A lone arginine set a positive charge among the aromatic and aliphatic side chains of this helical site. The target was a phage integrase SAM-like domain-containing protein from Clostridium tyrobutyricum, possibly just one domain of it, and the binder was a 64-residue minibinder. All structures and binding outcomes here were computed, and none was measured in an assay.

Target sequence: MRRERIELAKIKQDKTFQKGFEEFILYCRAKNLRETTIKHYKTIMRHVVYKFFKPSTKIRIITPKTIEQFILFLKTNTKENQTSINTAVITLRAILYYFMKLDYMENFKIHSLKVDKKVIETYTDAELQLLLKKPNIKNCTFLE

Starting binder: SYDELFEDMAKFIEMMPGISKAEFQAMFEKYKAAKGLEGMDEEEALEDFFDYLLRRHFGSDDDQ

Co-folded model of the target and the binder:
Amino acid sequence: MRRERIELAKIKQDKTFQKGFEEFILYCRAKNLRETTIKHYKTIMRHVVYKFFKPSTKIRIITPKTIEQFILFLKTNTKENQTSINTAVITLRAILYYFMKLDYMENFKIHSLKVDKKVIETYTDAELQLLLKKPNIKNCTFLE
Amino acid sequence: SYDELFEDMAKFIEMMPGISKAEFQAMFEKYKAAKGLEGMDEEEALEDFFDYLLRRHFGSDDDQ
Repeated sequence: MRRERIELAKIKQDKTFQKGFEEFILYCRAKNLRETTIKHYKTIMRHVVYKFFKPSTKIRIITPKTIEQFILFLKTNTKENQTSINTAVITLRAILYYFMKLDYMENFKIHSLKVDKKVIETYTDAELQLLLKKPNIKNCTFLE
Repeated sequence: SYDELFEDMAKFIEMMPGISKAEFQAMFEKYKAAKGLEGMDEEEALEDFFDYLLRRHFGSDDDQ
């Protein structure tokens, strides 16, 4: 492996939660998310998520067990109502999938609170994307 | 519970351009049919759908 690739991999391994979140915010702005949305993410991080994940936490140490512990922490060690818990978990899931996209952490599916046996269909993700396209907008502008 | 979860997810989705709460509901019904989840607990099905949307929008299969 070239020395330049080794240095890049080390930088990804050293990425902190705070730095990764700053990158997530820039990504959201590039996608034209509203500033009120961004303030909402920052508030959730500051008041709920950082109670469990320190800003200096290295992203690379986050595993499926870490996520289970976070959910349990919210349910058992805080007085947050169900809406606040849902909002924090929803926000964290979006951020962590972004981190996985960038290879800052292990890639895994973040499980819901209940994991039950499912009926398996043959549809691929590409087929689902086609089925889930918006059925109508004001002038019916496109299909993906 | 379900109502609260749906409202919280719908609020999050309204942050994305071009998706209304009604469109989110319609997409969810199509997703349940496509994945055969109509017999599943509604909250679990909603969680599965939302996870799929998050992976498509923010994750490895970002179509943008």

The binder met the target through its first and third helices and the loop after them. Each step mutated the running best, initially this starting design, and was compared with it.

## Step 1: p.Leu54Tyr

Leu54, in binder helix 3, lay against the target's Arg93, Ala94 and Tyr97. Replacing it with tyrosine was predicted to be severely damaging. No reliable binding pose emerged, perhaps because a rigid phenol ring could not fit the space that leucine filled.

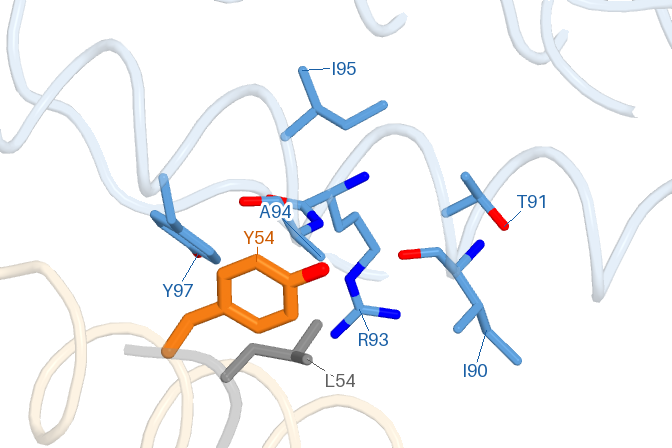
p.Leu54Tyr overlaid on the earlier pose near target Arg93, Ala94 and Tyr97, with the old side chain gray, the new one orange and target residues blue. Only one of the repeated predictions is pictured each time, with dashes for its possible hydrogen bonds; the text counts only contacts that most of the models share.

## Step 2: p.Asp51Tyr

Asp51, one turn earlier, formed a salt bridge with target Arg93, hydrogen-bonded to Tyr97 and touched Lys109. Tyrosine here was predicted to be highly damaging, and the binder could not be placed with confidence. Both the lost charge and the added bulk were plausible causes.

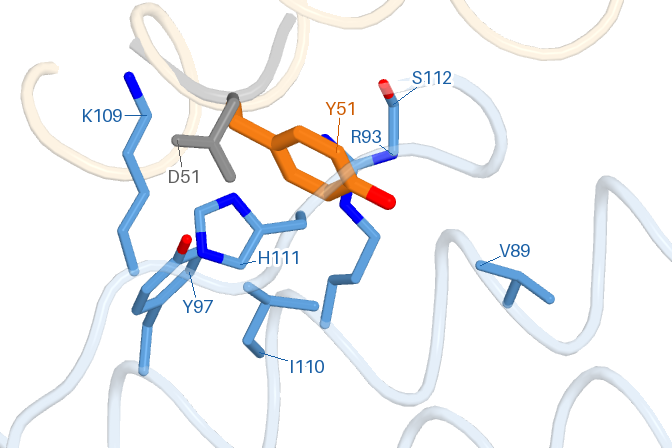
p.Asp51Tyr superimposed on the earlier pose, by target Arg93, Tyr97 and Lys109.

## Step 3: p.Glu4Lys+p.Met15Tyr

In binder helix 1, Glu4 grazed the target's Gln82, Thr83 and Asn86, while Met15 rested on Thr37, His40 and Tyr41. The pair was predicted to be tolerated, with no real change, and was not kept. Lys4 hydrogen-bonded to target Thr83, and Tyr15 made a backbone hydrogen bond to Thr37 but left Tyr41. Binder Leu5 also lost target Asn86, so gains and losses may have cancelled.

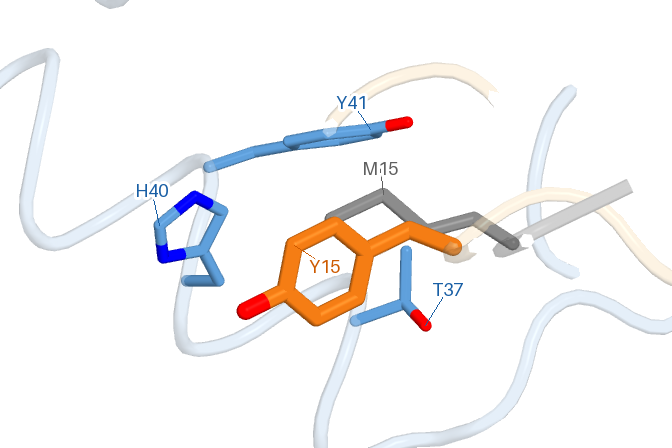
p.Met15Tyr beside target Thr37, His40 and Tyr41.

## Step 4: p.Phe12Trp+p.Phe58Met

Binder Phe12, in helix 1, contacted target Tyr41, Ile90 and Ala94, and Phe58, in helix 3, contacted Phe24, Tyr27 and Ala94. Changing both was predicted to be plainly damaging, leaving no dependable pose. Tryptophan may have crowded this hydrophobic patch, or methionine may have matched its aromatic walls poorly; the two effects could not be separated.

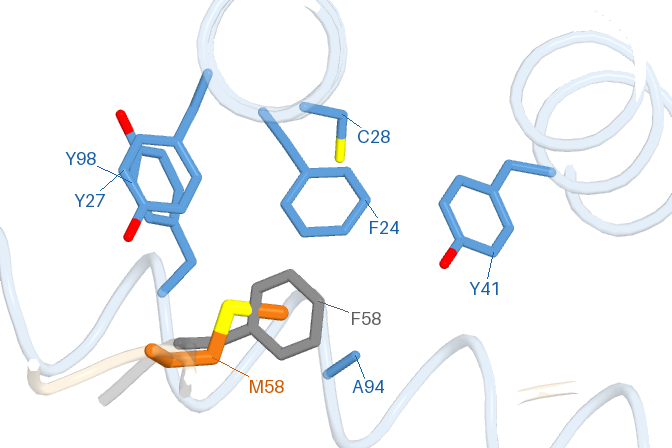
p.Phe58Met laid onto the earlier pose, among target Phe24, Tyr27, Ala94 and Tyr98.

## Step 5: p.Asp51Met

Methionine replaced the binder aspartate that bonded to target Arg93 and Tyr97. The mutation was predicted to be severely damaging, and the model settled on no clear pose. Since a slim, flexible chain fared as badly as tyrosine, missing polar bonds seemed a likelier cause than ring bulk alone.

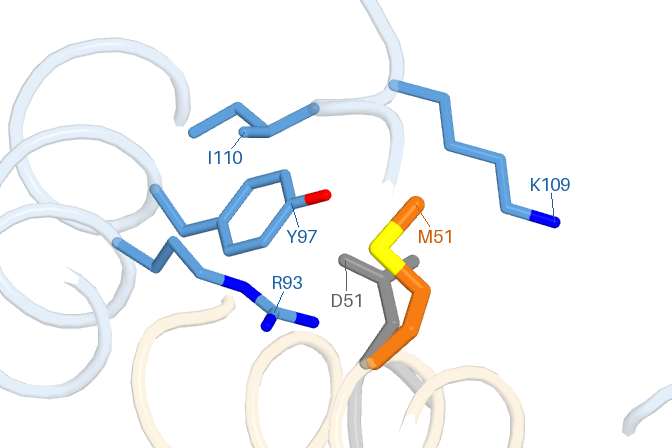
p.Asp51Met on the earlier pose, facing target Arg93 and Tyr97.

## Step 6: p.Asp63Glu

Asp63, in the binder's tail, had no lasting contact with the target. Lengthening it to glutamate was predicted to be tolerated, leaving the running best in place. Glu63 found no steady partner either, as might be expected of a conservative swap off the interface. Binder Phe12 lost its contact with target Ala94 at no apparent cost.

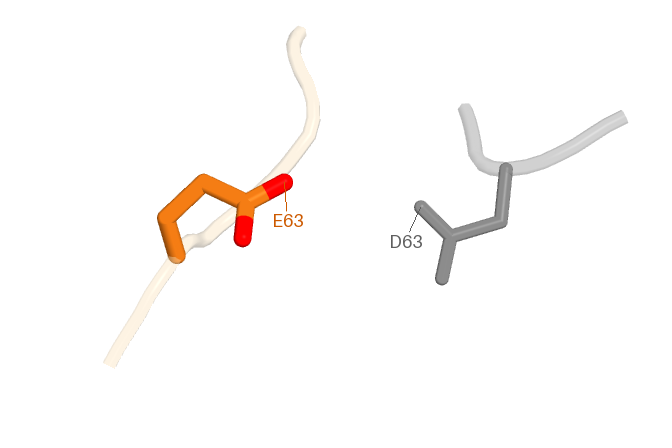
p.Asp63Glu with the old binder laid onto the new pose and no target residue close enough to draw.

## Step 7: p.Asp51Gln

Glutamine offered a neutral amide in place of the binder carboxylate held by target Arg93 and Tyr97. It was predicted to be strongly damaging, with no credible pose. Hydrogen-bonding ability was evidently not enough, which suggested a need for aspartate's charge, its short reach or both.

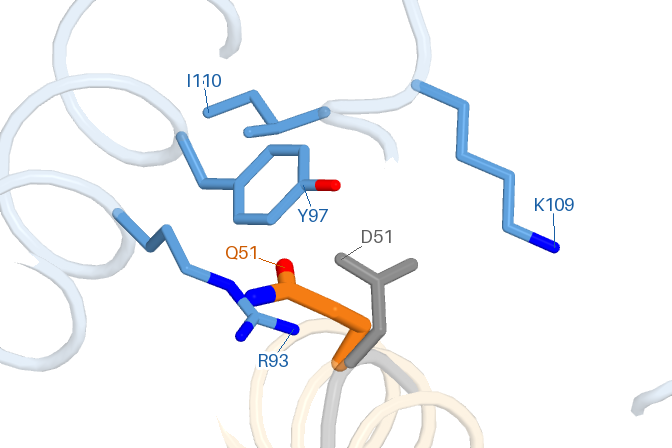
p.Asp51Gln overlaid on the earlier pose, near target Arg93, Tyr97 and Lys109.

## Step 8: p.Asp8Glu+p.Pro17Met

In binder helix 1, Asp8 hydrogen-bonded to target Asn86, and Pro17 only brushed Lys31. Together the mutations were predicted to be highly advantageous, and this design became the running best.

Glu8 reached past its old partner to touch target Thr83 and hydrogen-bond to Thr87. Met17 made no steady contact, but binder Met16 now lay on target Leu33 and Tyr41, and binder Phe50 on Arg93. The longer acid may have suited the threonines, or removing proline may have let the helix end settle. Neither mutation was tested alone.

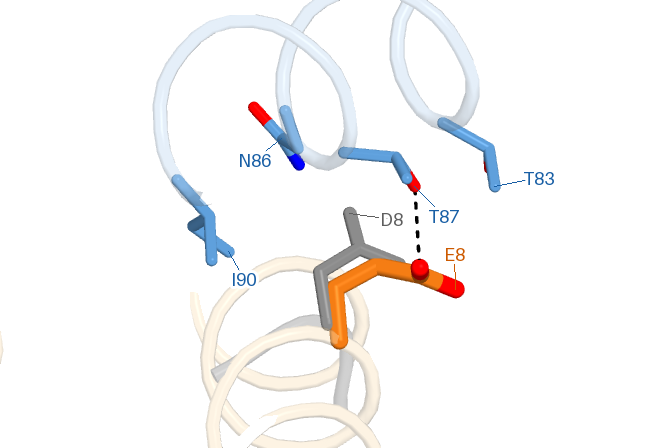
p.Asp8Glu alongside target Thr83, Asn86 and Thr87.

## Step 9: p.Glu8Asp+p.Phe58His

This step shortened the binder acid that touched target Thr83 and Thr87, and put histidine where Phe58 sat among Phe24, Tyr27, Ala94 and Tyr98. The combination was predicted to be severely damaging, and no trustworthy pose remained. A polar imidazole probably suited that hydrophobic pocket poorly, although the return to Asp8 could have shared the blame.

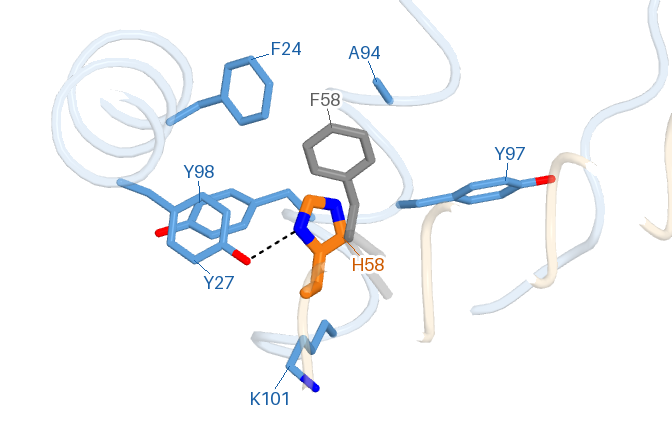
p.Phe58His amid target Phe24, Tyr27, Ala94 and Tyr98.

## Step 10: p.Asp51Ile

In the running best, binder Asp51 hydrogen-bonded to target Tyr97 and His111. Isoleucine was predicted to be highly damaging, and the binder's placement became uncertain. Its branched hydrocarbon could make neither bond. Like tyrosine, methionine and glutamine, it was uncharged and larger than aspartate, which pointed to a preference for a small acid.

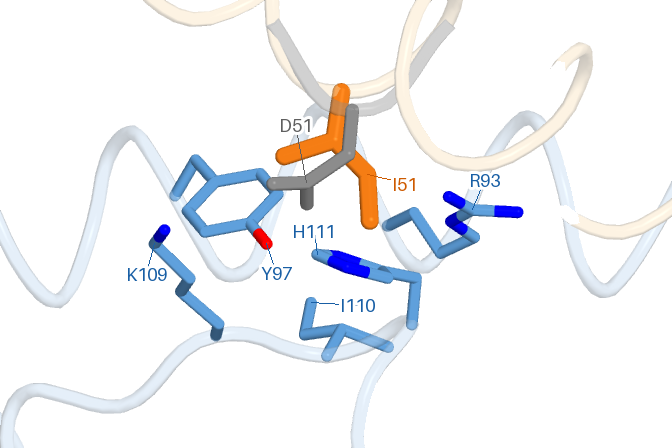
p.Asp51Ile superimposed on the earlier pose, by target Arg93, Tyr97 and His111.

## Step 11: p.Ser60Val

Ser60, in the loop after binder helix 3, made only glancing contact with target Met100 and Lys101. Valine was predicted to be clearly advantageous and was carried forward.

Val60 nestled against target Tyr97, Met100 and Lys101, probably covering nonpolar surface that serine was too small and polar to use. The pose also shifted: binder Phe12 gained target Thr91 and binder Glu47 hydrogen-bonded to Ser112, while binder Met16 left Leu33 and Tyr41.

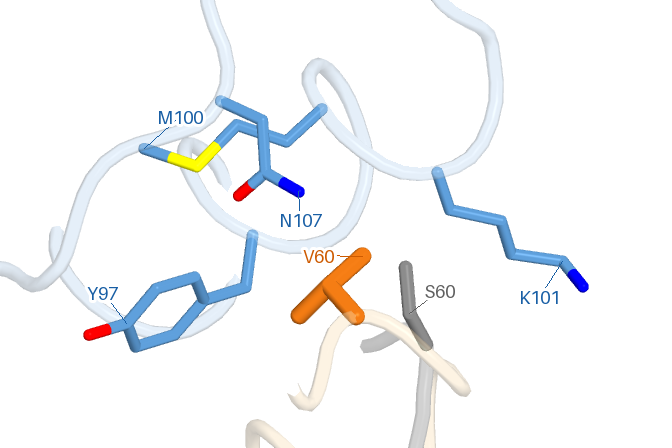
p.Ser60Val next to target Tyr97, Met100 and Lys101.

## Step 12: p.Phe50Trp

Phe50, in binder helix 3, leaned on target Ile90 and Arg93. Enlarging it to tryptophan was predicted to be distinctly damaging. Trp50 kept only Ile90, the binder's Asp48 lost a salt bridge to target Lys109, and its Glu47 lost a hydrogen bond to the Leu113 backbone. The larger ring may have nudged the helix away from these partners.

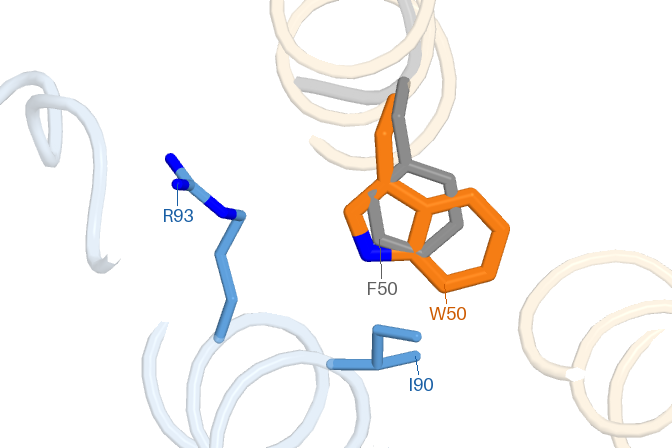
p.Phe50Trp with target Ile90 and Arg93.

## Step 13: p.Met16Asn+p.Glu47Val

Met16, in binder helix 1, touched target Phe24 and Tyr27. Glu47, in helix 3, formed a salt bridge with Arg93 and hydrogen bonds with Ser112 and the Leu113 backbone. This pair was predicted to be clearly damaging.

Asn16 hydrogen-bonded to target Tyr41, and Val47 merely touched Leu113. A nonpolar residue had turned polar beside aromatic rings, and an acid had turned nonpolar beside an arginine, so either mismatch could have explained the decline.

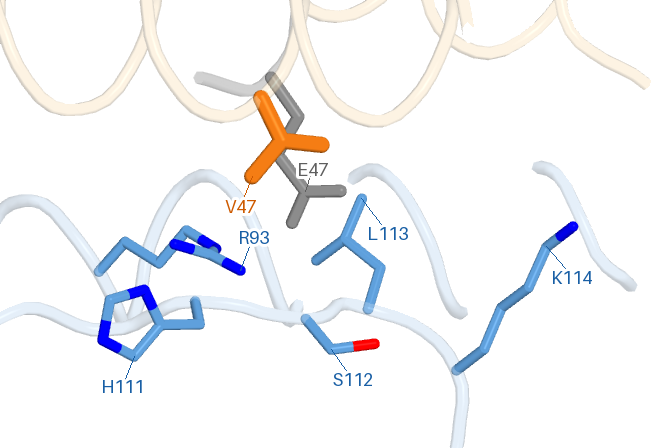
p.Glu47Val near target Arg93, Ser112 and Leu113.

## Step 14: p.Glu44Ser

Glu44, in binder helix 3, had no steady target partner. Serine was predicted to be tolerated, making no real difference, and was not retained. Ser44 hydrogen-bonded to target Lys114, which also gained a salt bridge with binder Asp41. Such peripheral bonds may have added little because they competed with water.

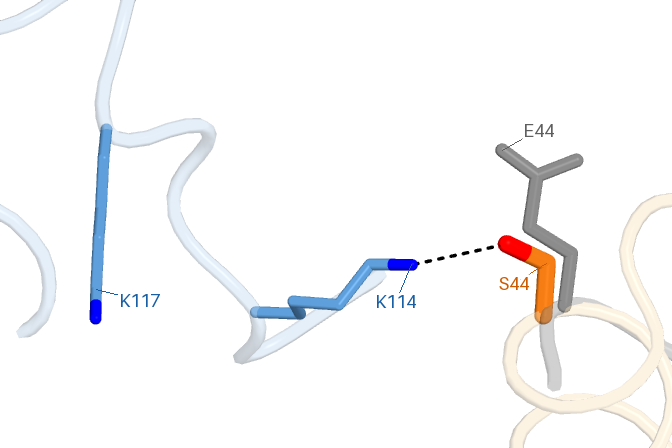
p.Glu44Ser by target Lys114 and Lys117.

## Step 15: p.Met15Lys

Binder Met15, in helix 1, now lay against target Leu33 and Tyr41. Lysine was predicted to be plainly advantageous, giving a new running best.

The pose shifted so that Lys15 rested on target Thr37, while binder Met16 took over Leu33 and Tyr41. Lysine can pack with its hydrocarbon stem while leaving its charge in water, which may have suited an edge position that had also accepted tyrosine. Binder Glu47 lost its hydrogen bonds to target Ser112 and Leu113, however, and the contacts did not fully explain the gain.

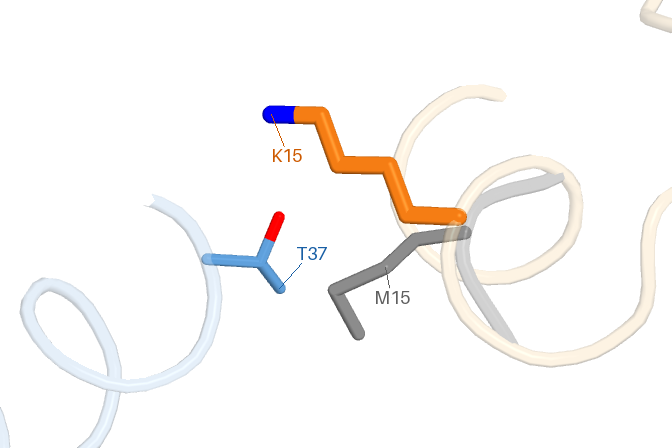
p.Met15Lys at target Thr37, with the old binder laid onto the new pose.

## Step 16: p.His57Leu

His57, late in binder helix 3, hydrogen-bonded to target Tyr27. Leucine in its place was predicted to be severely damaging. Leu57 touched target Cys140 instead, and the binder's Phe12, Met16 and Val60 lost contact with Thr91, Phe24 and Met100, respectively. The hydrogen bond may have helped align the surrounding hydrophobic contacts.

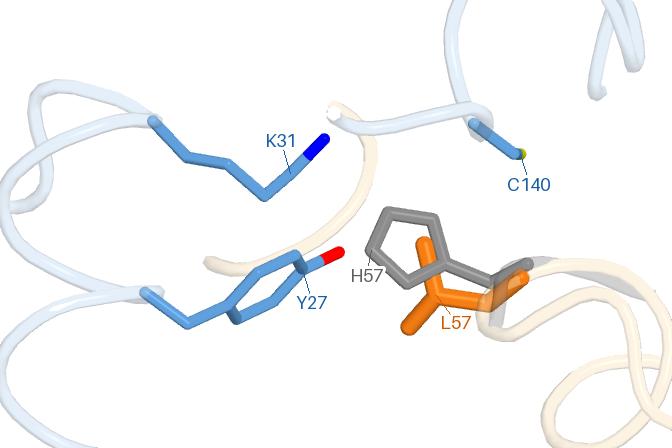
p.His57Leu with target Tyr27, Lys31 and Cys140.

## Step 17: p.Arg56Thr

Arg56, also in binder helix 3, rested on target Gln129. Threonine was predicted to be tolerated, with no net gain, and was not adopted. Thr56 had no steady contact, and binder Val60 lost target Met100. The arginine's contact had presumably contributed little.

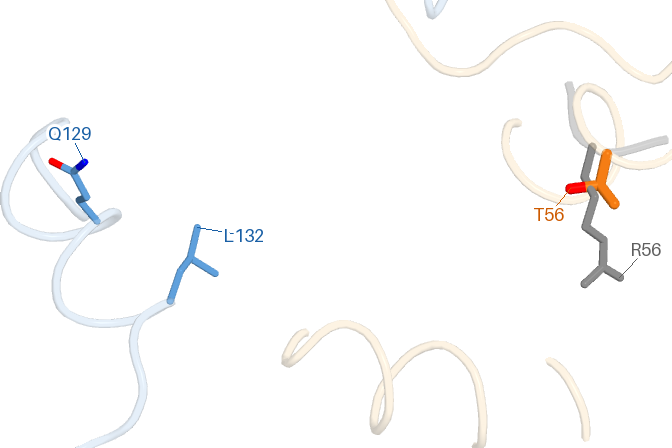
p.Arg56Thr near target Gln129 and Leu132.

## What the target wanted

The best design overall came from step 15 and carried p.Asp8Glu+p.Met15Lys+p.Pro17Met+p.Ser60Val. It had a confidently modelled interface and was predicted to bind far better than the starting design.

Final binder: SYDELFEEMAKFIEKMMGISKAEFQAMFEKYKAAKGLEGMDEEEALEDFFDYLLRRHFGVDDDQ

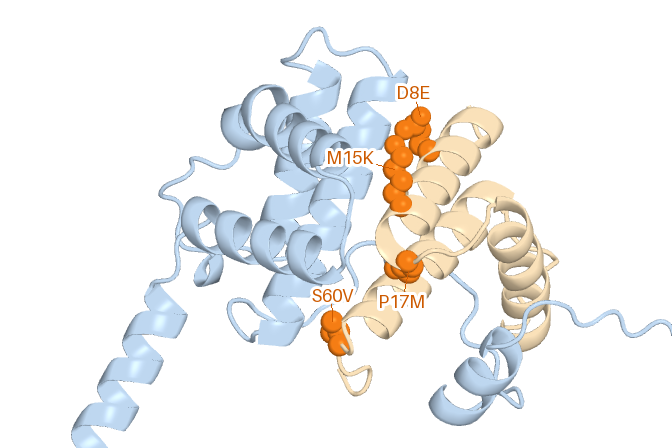
The final complex, with the target pale blue, the binder pale orange and side chains that differ from the start as orange spheres.

The predictions favored a closely fitted hydrophobic core. Binder Phe12, Met16, Phe50, Leu54 and Phe58 covered the target surface around Phe24, Tyr27, Tyr41, Ile90, Ala94 and Tyr97. Larger rings at 50 and 54 were unfavorable, while changes at 12, 16 and 58 fared poorly but were tested only in pairs.

Beside that core, the models favored a short acid at binder position 51 for target Arg93 and Tyr97, and histidine at 57 to hydrogen-bond with Tyr27. Binder Glu47 also paired with Arg93, though its contribution was not isolated. At the edges, they preferred valine at 60 against target Tyr97, Met100 and Lys101, lysine at 15, and glutamate at 8 together with methionine at 17.

Binder positions 4, 44, 56 and 63 accepted the changes tried without predicted benefit. The predictions argued most strongly against replacing Asp51 with a larger neutral residue, making position 57 nonpolar, or putting a bulky aromatic ring at 54.